Researcher: The target is a lysozyme from Eubacteriales, with this sequence: MNKTTSTAGIALIKRFEGCRLEAYKCPADVWTIGYGHTGSVDGKAIGAGMKITLQKADELLKADLAKFEAKVNKYDKYKWTQNEFDAMVSFAYNIGNIDQLTAKGTRTKDMIAAKLPAYNKAAGKVLAGLTKRRKAEQELFLRK

The starting design is a 64-residue minibinder: MTKEEMKELYRRIYEKAKNGEDYKPVLKEFYLKLKASGVFVNPHSLVESVAVNMEQGLDWEEFI

This is the structural model for those sequences.
Amino acid sequence: MNKTTSTAGIALIKRFEGCRLEAYKCPADVWTIGYGHTGSVDGKAIGAGMKITLQKADELLKADLAKFEAKVNKYDKYKWTQNEFDAMVSFAYNIGNIDQLTAKGTRTKDMIAAKLPAYNKAAGKVLAGLTKRRKAEQELFLRK
Amino acid sequence: MTKEEMKELYRRIYEKAKNGEDYKPVLKEFYLKLKASGVFVNPHSLVESVAVNMEQGLDWEEFI
């Protein structure tokens, strides 16, 4: 029925998301820690000098993925395999949603897979890091 | 945040990034308003998210 991100999906996300165990300001000038976590850790606001363990970073990532998992589970018509679901969560975590990739559910799975590589440009430039991520997401999506 | 406000902020971030201008203040405002509206995005790559979505044209206007 509703899925959660598997170990393989989490590994994919970690491969492309940096992990910082000491709080830092992200490009949006927001206090951030772990794999892009913002807000608070155990009820304490994130700020200068805060440190967490790698285990805590993993816990925060899994919890933070819930909102993106909901966005992917919204499209239950696809009957996502675990691999497809994990790839879609990785895409949503990076790009914000899958509404655009699925064209609000009107694309077939084959079309979704074919379209993934196209989400690799920013300000008219192909970004090598996005190309690599989209390819890894496509490979996982198509894996049996 | 209204849809019109969202589109204006989104456009301003994209234009600044494209032109090599300082987008950080607009990016911070956008992120905080998205969060306050219950829209969850990865703040670490938010500029990337904005720019990639905008490159997709029609998909952008319906999905942010």

Where does it sit?

Modeller: It spans the target's Tyr24 to Thr38 region, the stretch from Tyr93 to Gln100, and the loop around Ala123. Nothing here has been assayed, so all structures and effects on binding are a model's predictions.

Researcher: What does Glu62 to Asp do in the binder's tail?

Modeller: The variant ranks about level with its parent, the best design so far, which stays. Asp keeps the salt bridge to target Lys104 but loses the packing against it, and binder Phe63 loses contact with target Asp99 and Gln100.

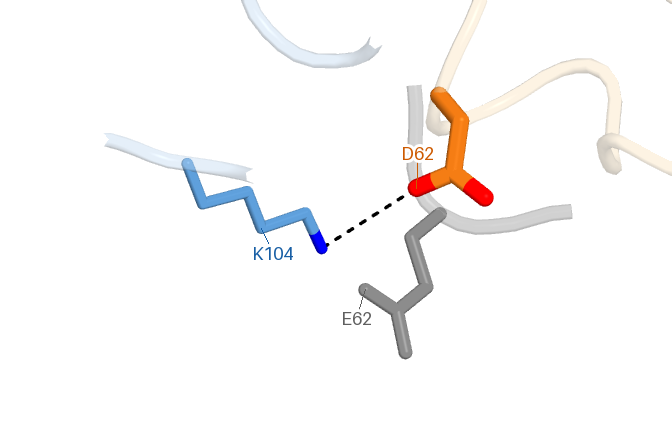
Glu62 to Asp beside target Lys104, with the old side chain gray, the new one orange and target residues blue. Dashes in these pictures mark polar contacts in a single prediction; the text goes by what most predictions agree on, which may be fewer bonds.

Researcher: And Asn53 to Phe, in the third helix?

Modeller: It ranks lower. Asn hydrogen-bonds to target Gln100 and the Ile95 backbone, whereas Phe cannot be placed reliably. Its ring cannot form those bonds, a likely reason for the drop.

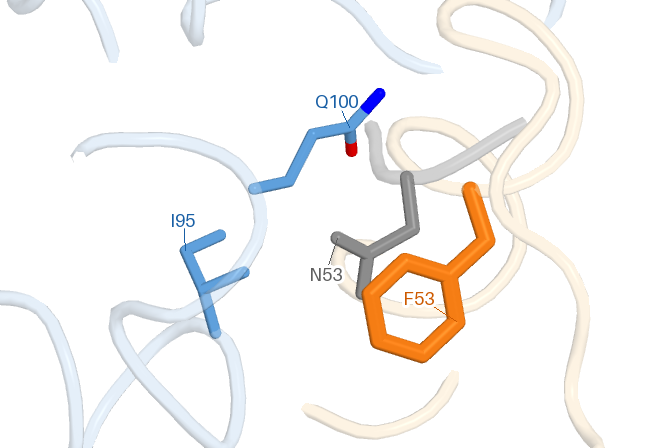
Asn53 to Phe, with target Ile95 and Gln100.

Researcher: Glu55 to Asp, on the same helix?

Modeller: The modelled interface improves, and this becomes the parent. Glu lay against target Lys121 and bonded to the Gly124 backbone. Asp rests on target Ala123 and hydrogen-bonds to the backbones of both Ala123 and Gly124. The shorter acid seems to fit this loop better, though contacts elsewhere also shift.

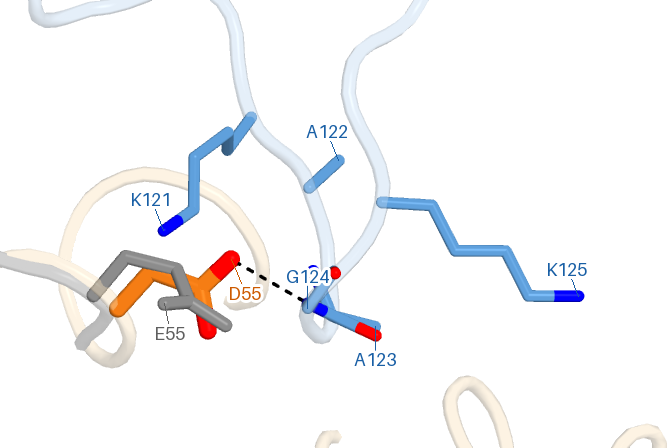
Glu55 to Asp, with target Lys121 through Lys125.

Researcher: What about Ser45 to Glu, in the loop before that helix, together with Gln56 to Thr within it?

Modeller: That variant ranks far lower. Ser only grazed target Tyr93 and Asn94, while Gln bonded to the target's Ala118 backbone and lay against Tyr119. Both new side chains have uncertain positions, and their effects cannot be separated.

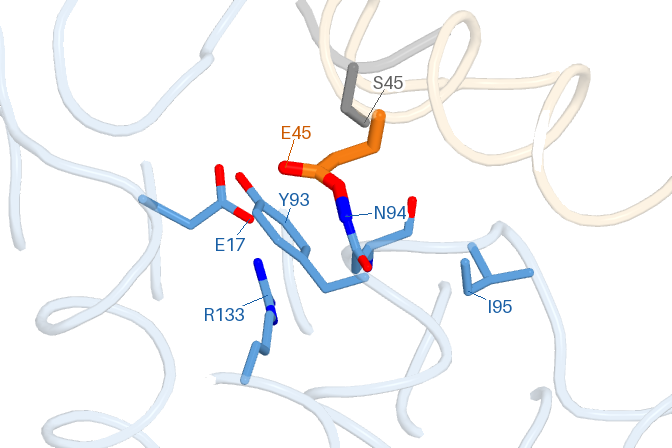
Ser45 to Glu, with target Glu17, Tyr93 and Asn94.

Researcher: Pro43 to Asn, in that connecting loop?

Modeller: The modelled interface deteriorates sharply. Pro nestled against target Val30 and Thr38, and Asn has no dependable placement. Proline's ring may supply both a nonpolar contact and a stiffer loop.

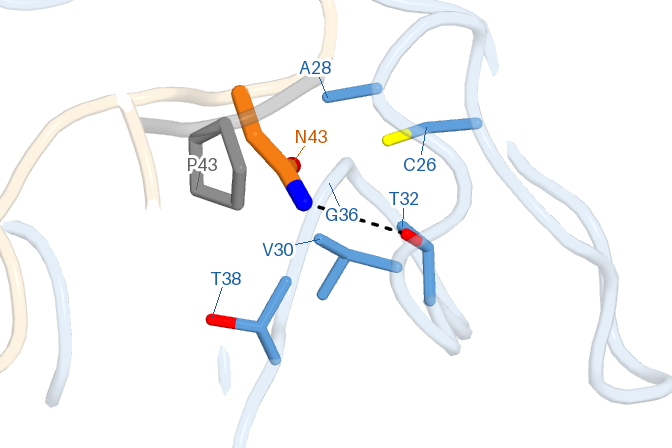
Pro43 to Asn, with target Val30, Gly36 and Thr38.

Researcher: Lys28 to Glu in the second helix, plus Val52 to Ile in the third?

Modeller: Together they rank far lower, with neither placed confidently. Lys formed a salt bridge with target Asp29, and Val fitted among target Ile95, Tyr119 and Ala122. Charge repulsion, crowding or both could be responsible.

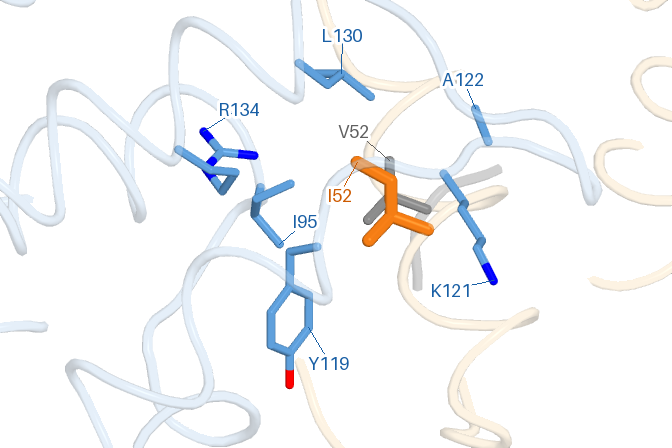
Val52 to Ile, with target Ile95, Tyr119 and Ala122.

Researcher: How does Ala51 to Leu fare in the third helix?

Modeller: It ranks higher and is carried forward. Both residues touch target Ala122 and Ala123, and a backbone hydrogen bond to Ala123 actually disappears. Leu may cover these small nonpolar residues more fully, though the contacts alone don't establish that.

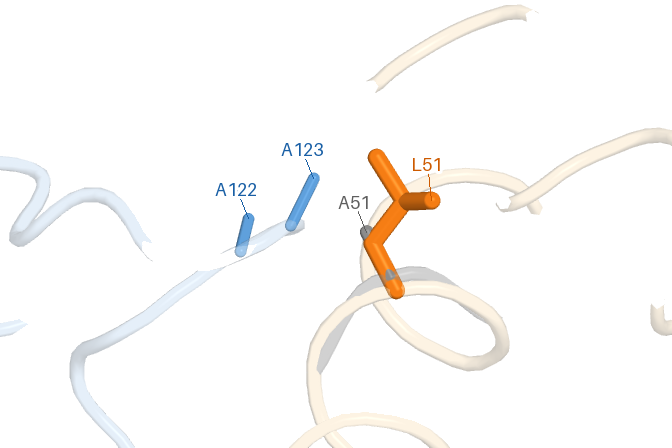
Ala51 to Leu, with target Ala122 and Ala123.

Researcher: Ser45 to Lys, back in the connecting loop?

Modeller: This ranks far below the parent. Ser's light touch on target Tyr93 and Asn94 gives way to a Lys of uncertain position. The spot may not accommodate a long, charged side chain, which would also fit the earlier variant containing Glu45.

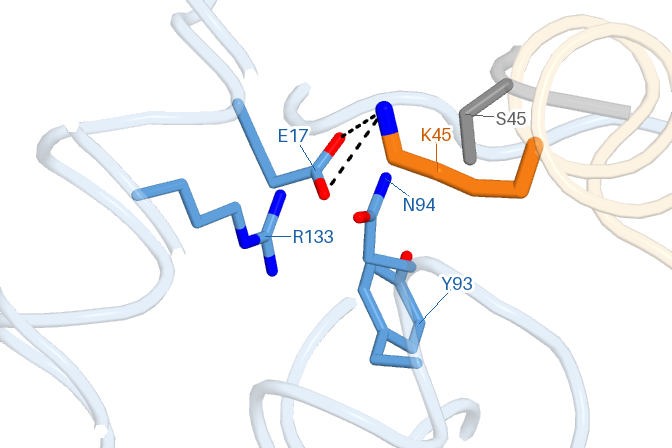
Ser45 to Lys, with target Tyr93, Asn94 and Arg133.

Researcher: His44 to Asp in that loop, with Leu58 to Ala just past the third helix?

Modeller: The modelled interface improves greatly, and both replacements join the parent. Asp keeps His's hydrogen bond to target Tyr24 and leans on that tyrosine instead of Gly36. Ala, like Leu, touches target Gln100. Binder Asn42 regains a bond to target Glu17, and binder Pro43 meets target Cys26 and Gly36, although binder Asn53 loses its bond to Gln100. The loop may seat better, but neither replacement can be credited alone.

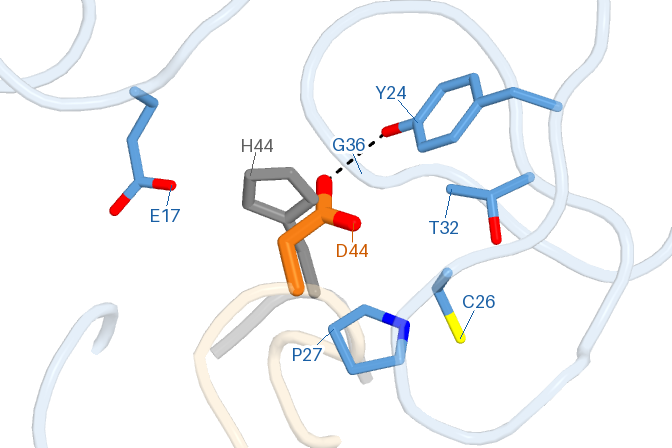
His44 to Asp, with target Glu17, Tyr24 and Gly36.

Researcher: Glu62 to His, in the tail?

Modeller: The ranking is essentially unchanged, so Glu stays. In this parent it contacts target Asn97, Asp99 and Gln100, close to Asp99's like charge. His avoids that repulsion but trades hydrogen bonds to the Asp99 and Gln100 backbones for bonding to Asn97's. These effects may cancel.

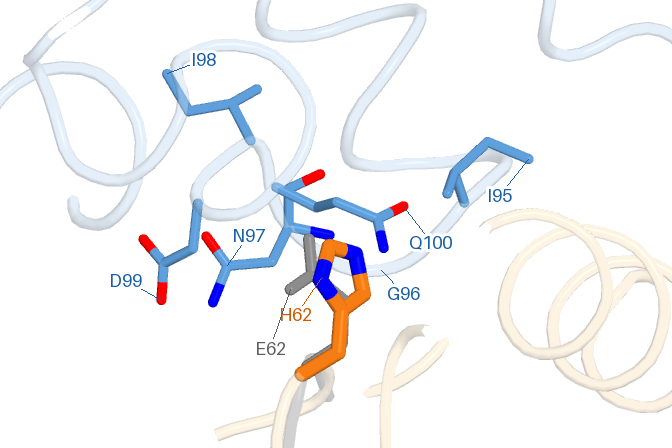
Glu62 to His, with target Asn97, Asp99 and Gln100.

Researcher: What happens with Lys24 to Asp, in the second helix?

Modeller: It ranks much lower. Either residue merely brushes target Pro27, so local contacts don't explain it. Elsewhere, losses include binder Glu48's contact with target Leu130 and binder Gln56's bond to target Gln100.

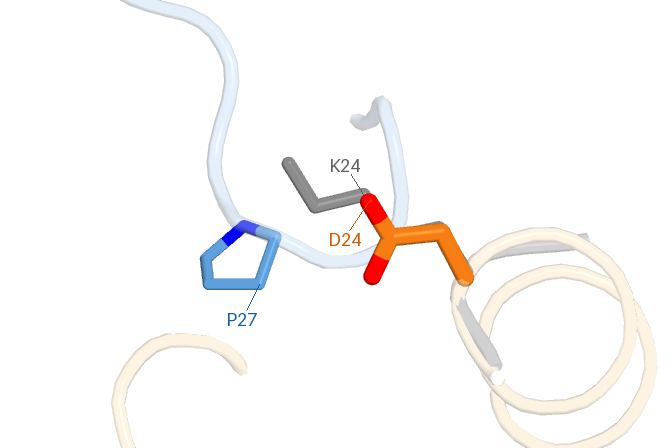
Lys24 to Asp, with target Pro27.

Researcher: Leu51 to Val, in the third helix?

Modeller: The modelled interface deteriorates. Val still meets target Ala122 and Ala123, but neighbouring binder Val52 loses contact with Ala122. Since Leu outranks both Ala and Val, its longer reach probably helps.

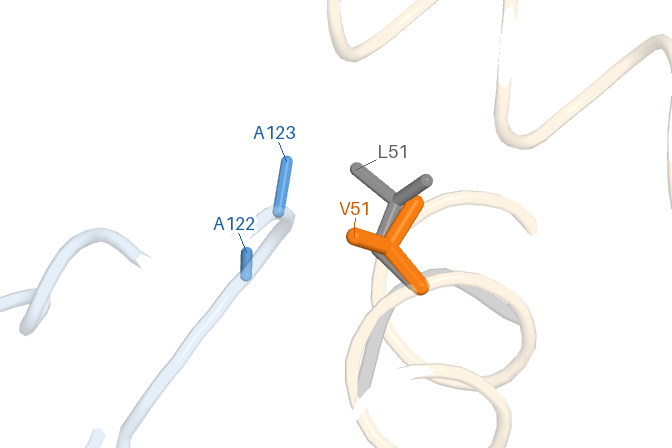
Leu51 to Val, with target Ala122 and Ala123.

Researcher: Glu48 to Pro in that helix, with Ala58 to Met beyond it?

Modeller: The pair ranks far lower, and neither new residue is reliably positioned. Glu hydrogen-bonded to target Asn94 and lay along Leu130, while Ala touched target Gln100. Pro cannot make that side-chain bond and may distort the helix, but Met could contribute too.

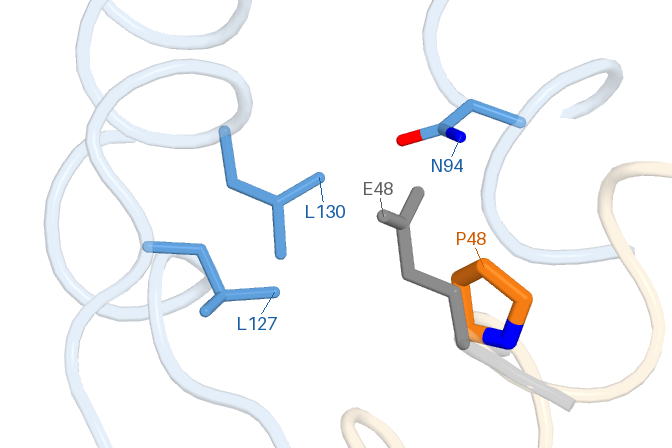
Glu48 to Pro, with target Asn94, Leu127 and Leu130.

Researcher: Lys28 to Leu, in the second helix?

Modeller: That ranks lower. Lys rested on target Ala28 and paired with Asp29, whereas Leu only skims target Ala28 and Val30. Losing the salt bridge is the likely cost.

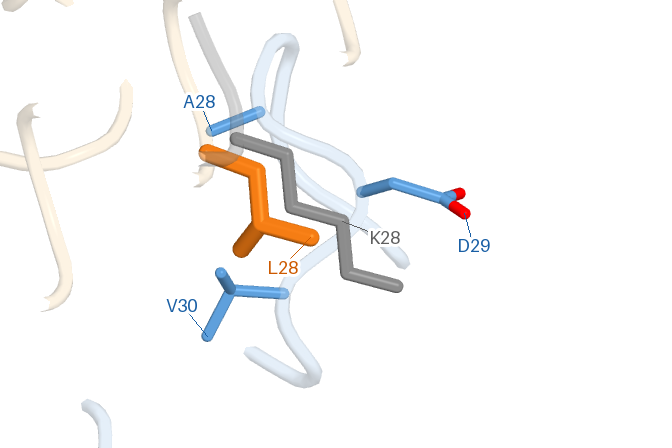
Lys28 to Leu, with target Ala28, Asp29 and Val30.

Researcher: And Glu48 to Phe, in the third helix?

Modeller: The modelled interface deteriorates badly. Glu's bond to target Asn94 and packing against Leu130 vanish, and Phe makes only glancing contact with target Asn94 and Leu127. A flexible chain with a polar tip apparently fits better than a ring.

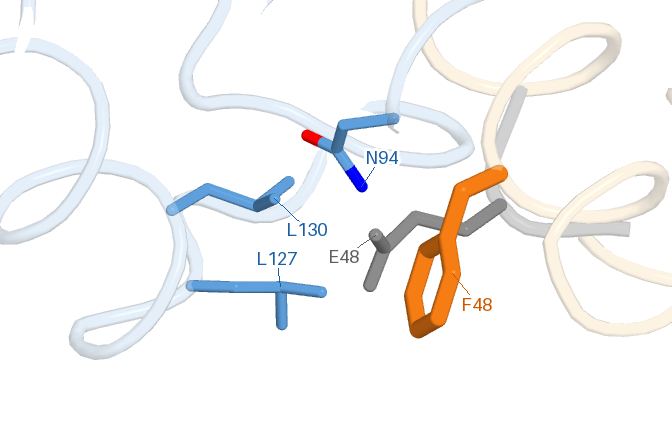
Glu48 to Phe, with target Asn94, Leu127 and Leu130.

Researcher: Ile64 to Trp, at the binder's C-terminus?

Modeller: It ranks far lower. Ile hardly reaches target Lys71 and Asn97, and Trp just grazes Asn97, which explains little. The bulk might shift the binder, since its Glu48, Gln56 and Glu62 all lose contacts.

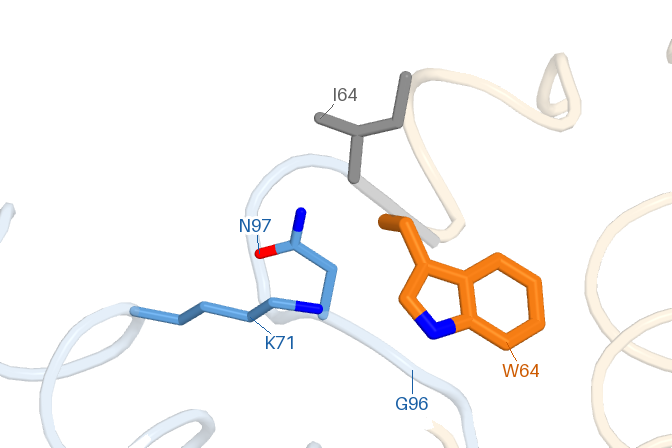
Ile64 to Trp, with target Lys71, Gly96 and Asn97.

Researcher: Which design is best overall?

Modeller: The one combining Glu55 to Asp, Ala51 to Leu, His44 to Asp and Leu58 to Ala. It ranks far higher than the start, with a confidently predicted interface: MTKEEMKELYRRIYEKAKNGEDYKPVLKEFYLKLKASGVFVNPDSLVESVLVNMDQGADWEEFI

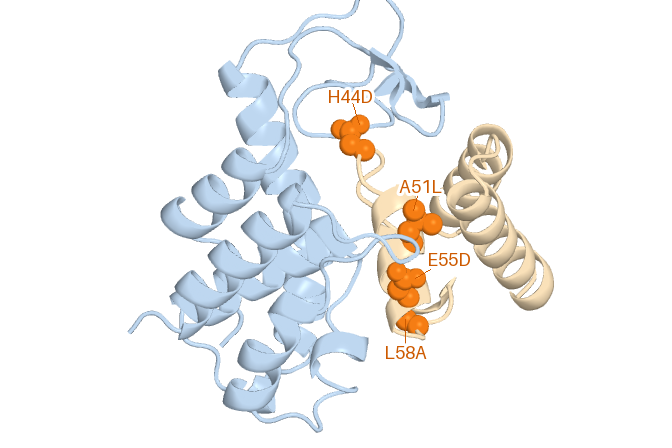
The final complex, with the target pale blue, the binder pale orange and side chains that differ from the start as orange spheres.

Researcher: So what does this target want from a binder?

Modeller: At the target's Ala122 to Gly124 loop, the predictions favor nonpolar Leu51 over the alanines and a short acid, Asp55, bonding to backbone. Binder Val52 and Gln56 pack nearby against target Tyr119, though neither is varied alone. Around target Asn94 and Ile95, they favor hydrogen-bonding side chains: small Ser45, flexible Glu48 and Asn53. Across the site, they favor positive Lys28 opposite target Asp29, rigid Pro43 against target Thr38, and Asp44 at target Tyr24, supported only in combination with Ala58.

On the binder, they disfavor Phe at 48 or 53, a long charged residue at 45, and giving up Pro43 or Lys28. Position 62 is more forgiving, but sparse contact does not make a position free to change: Asp at 24 and Trp at 64 are both predicted to cost a great deal.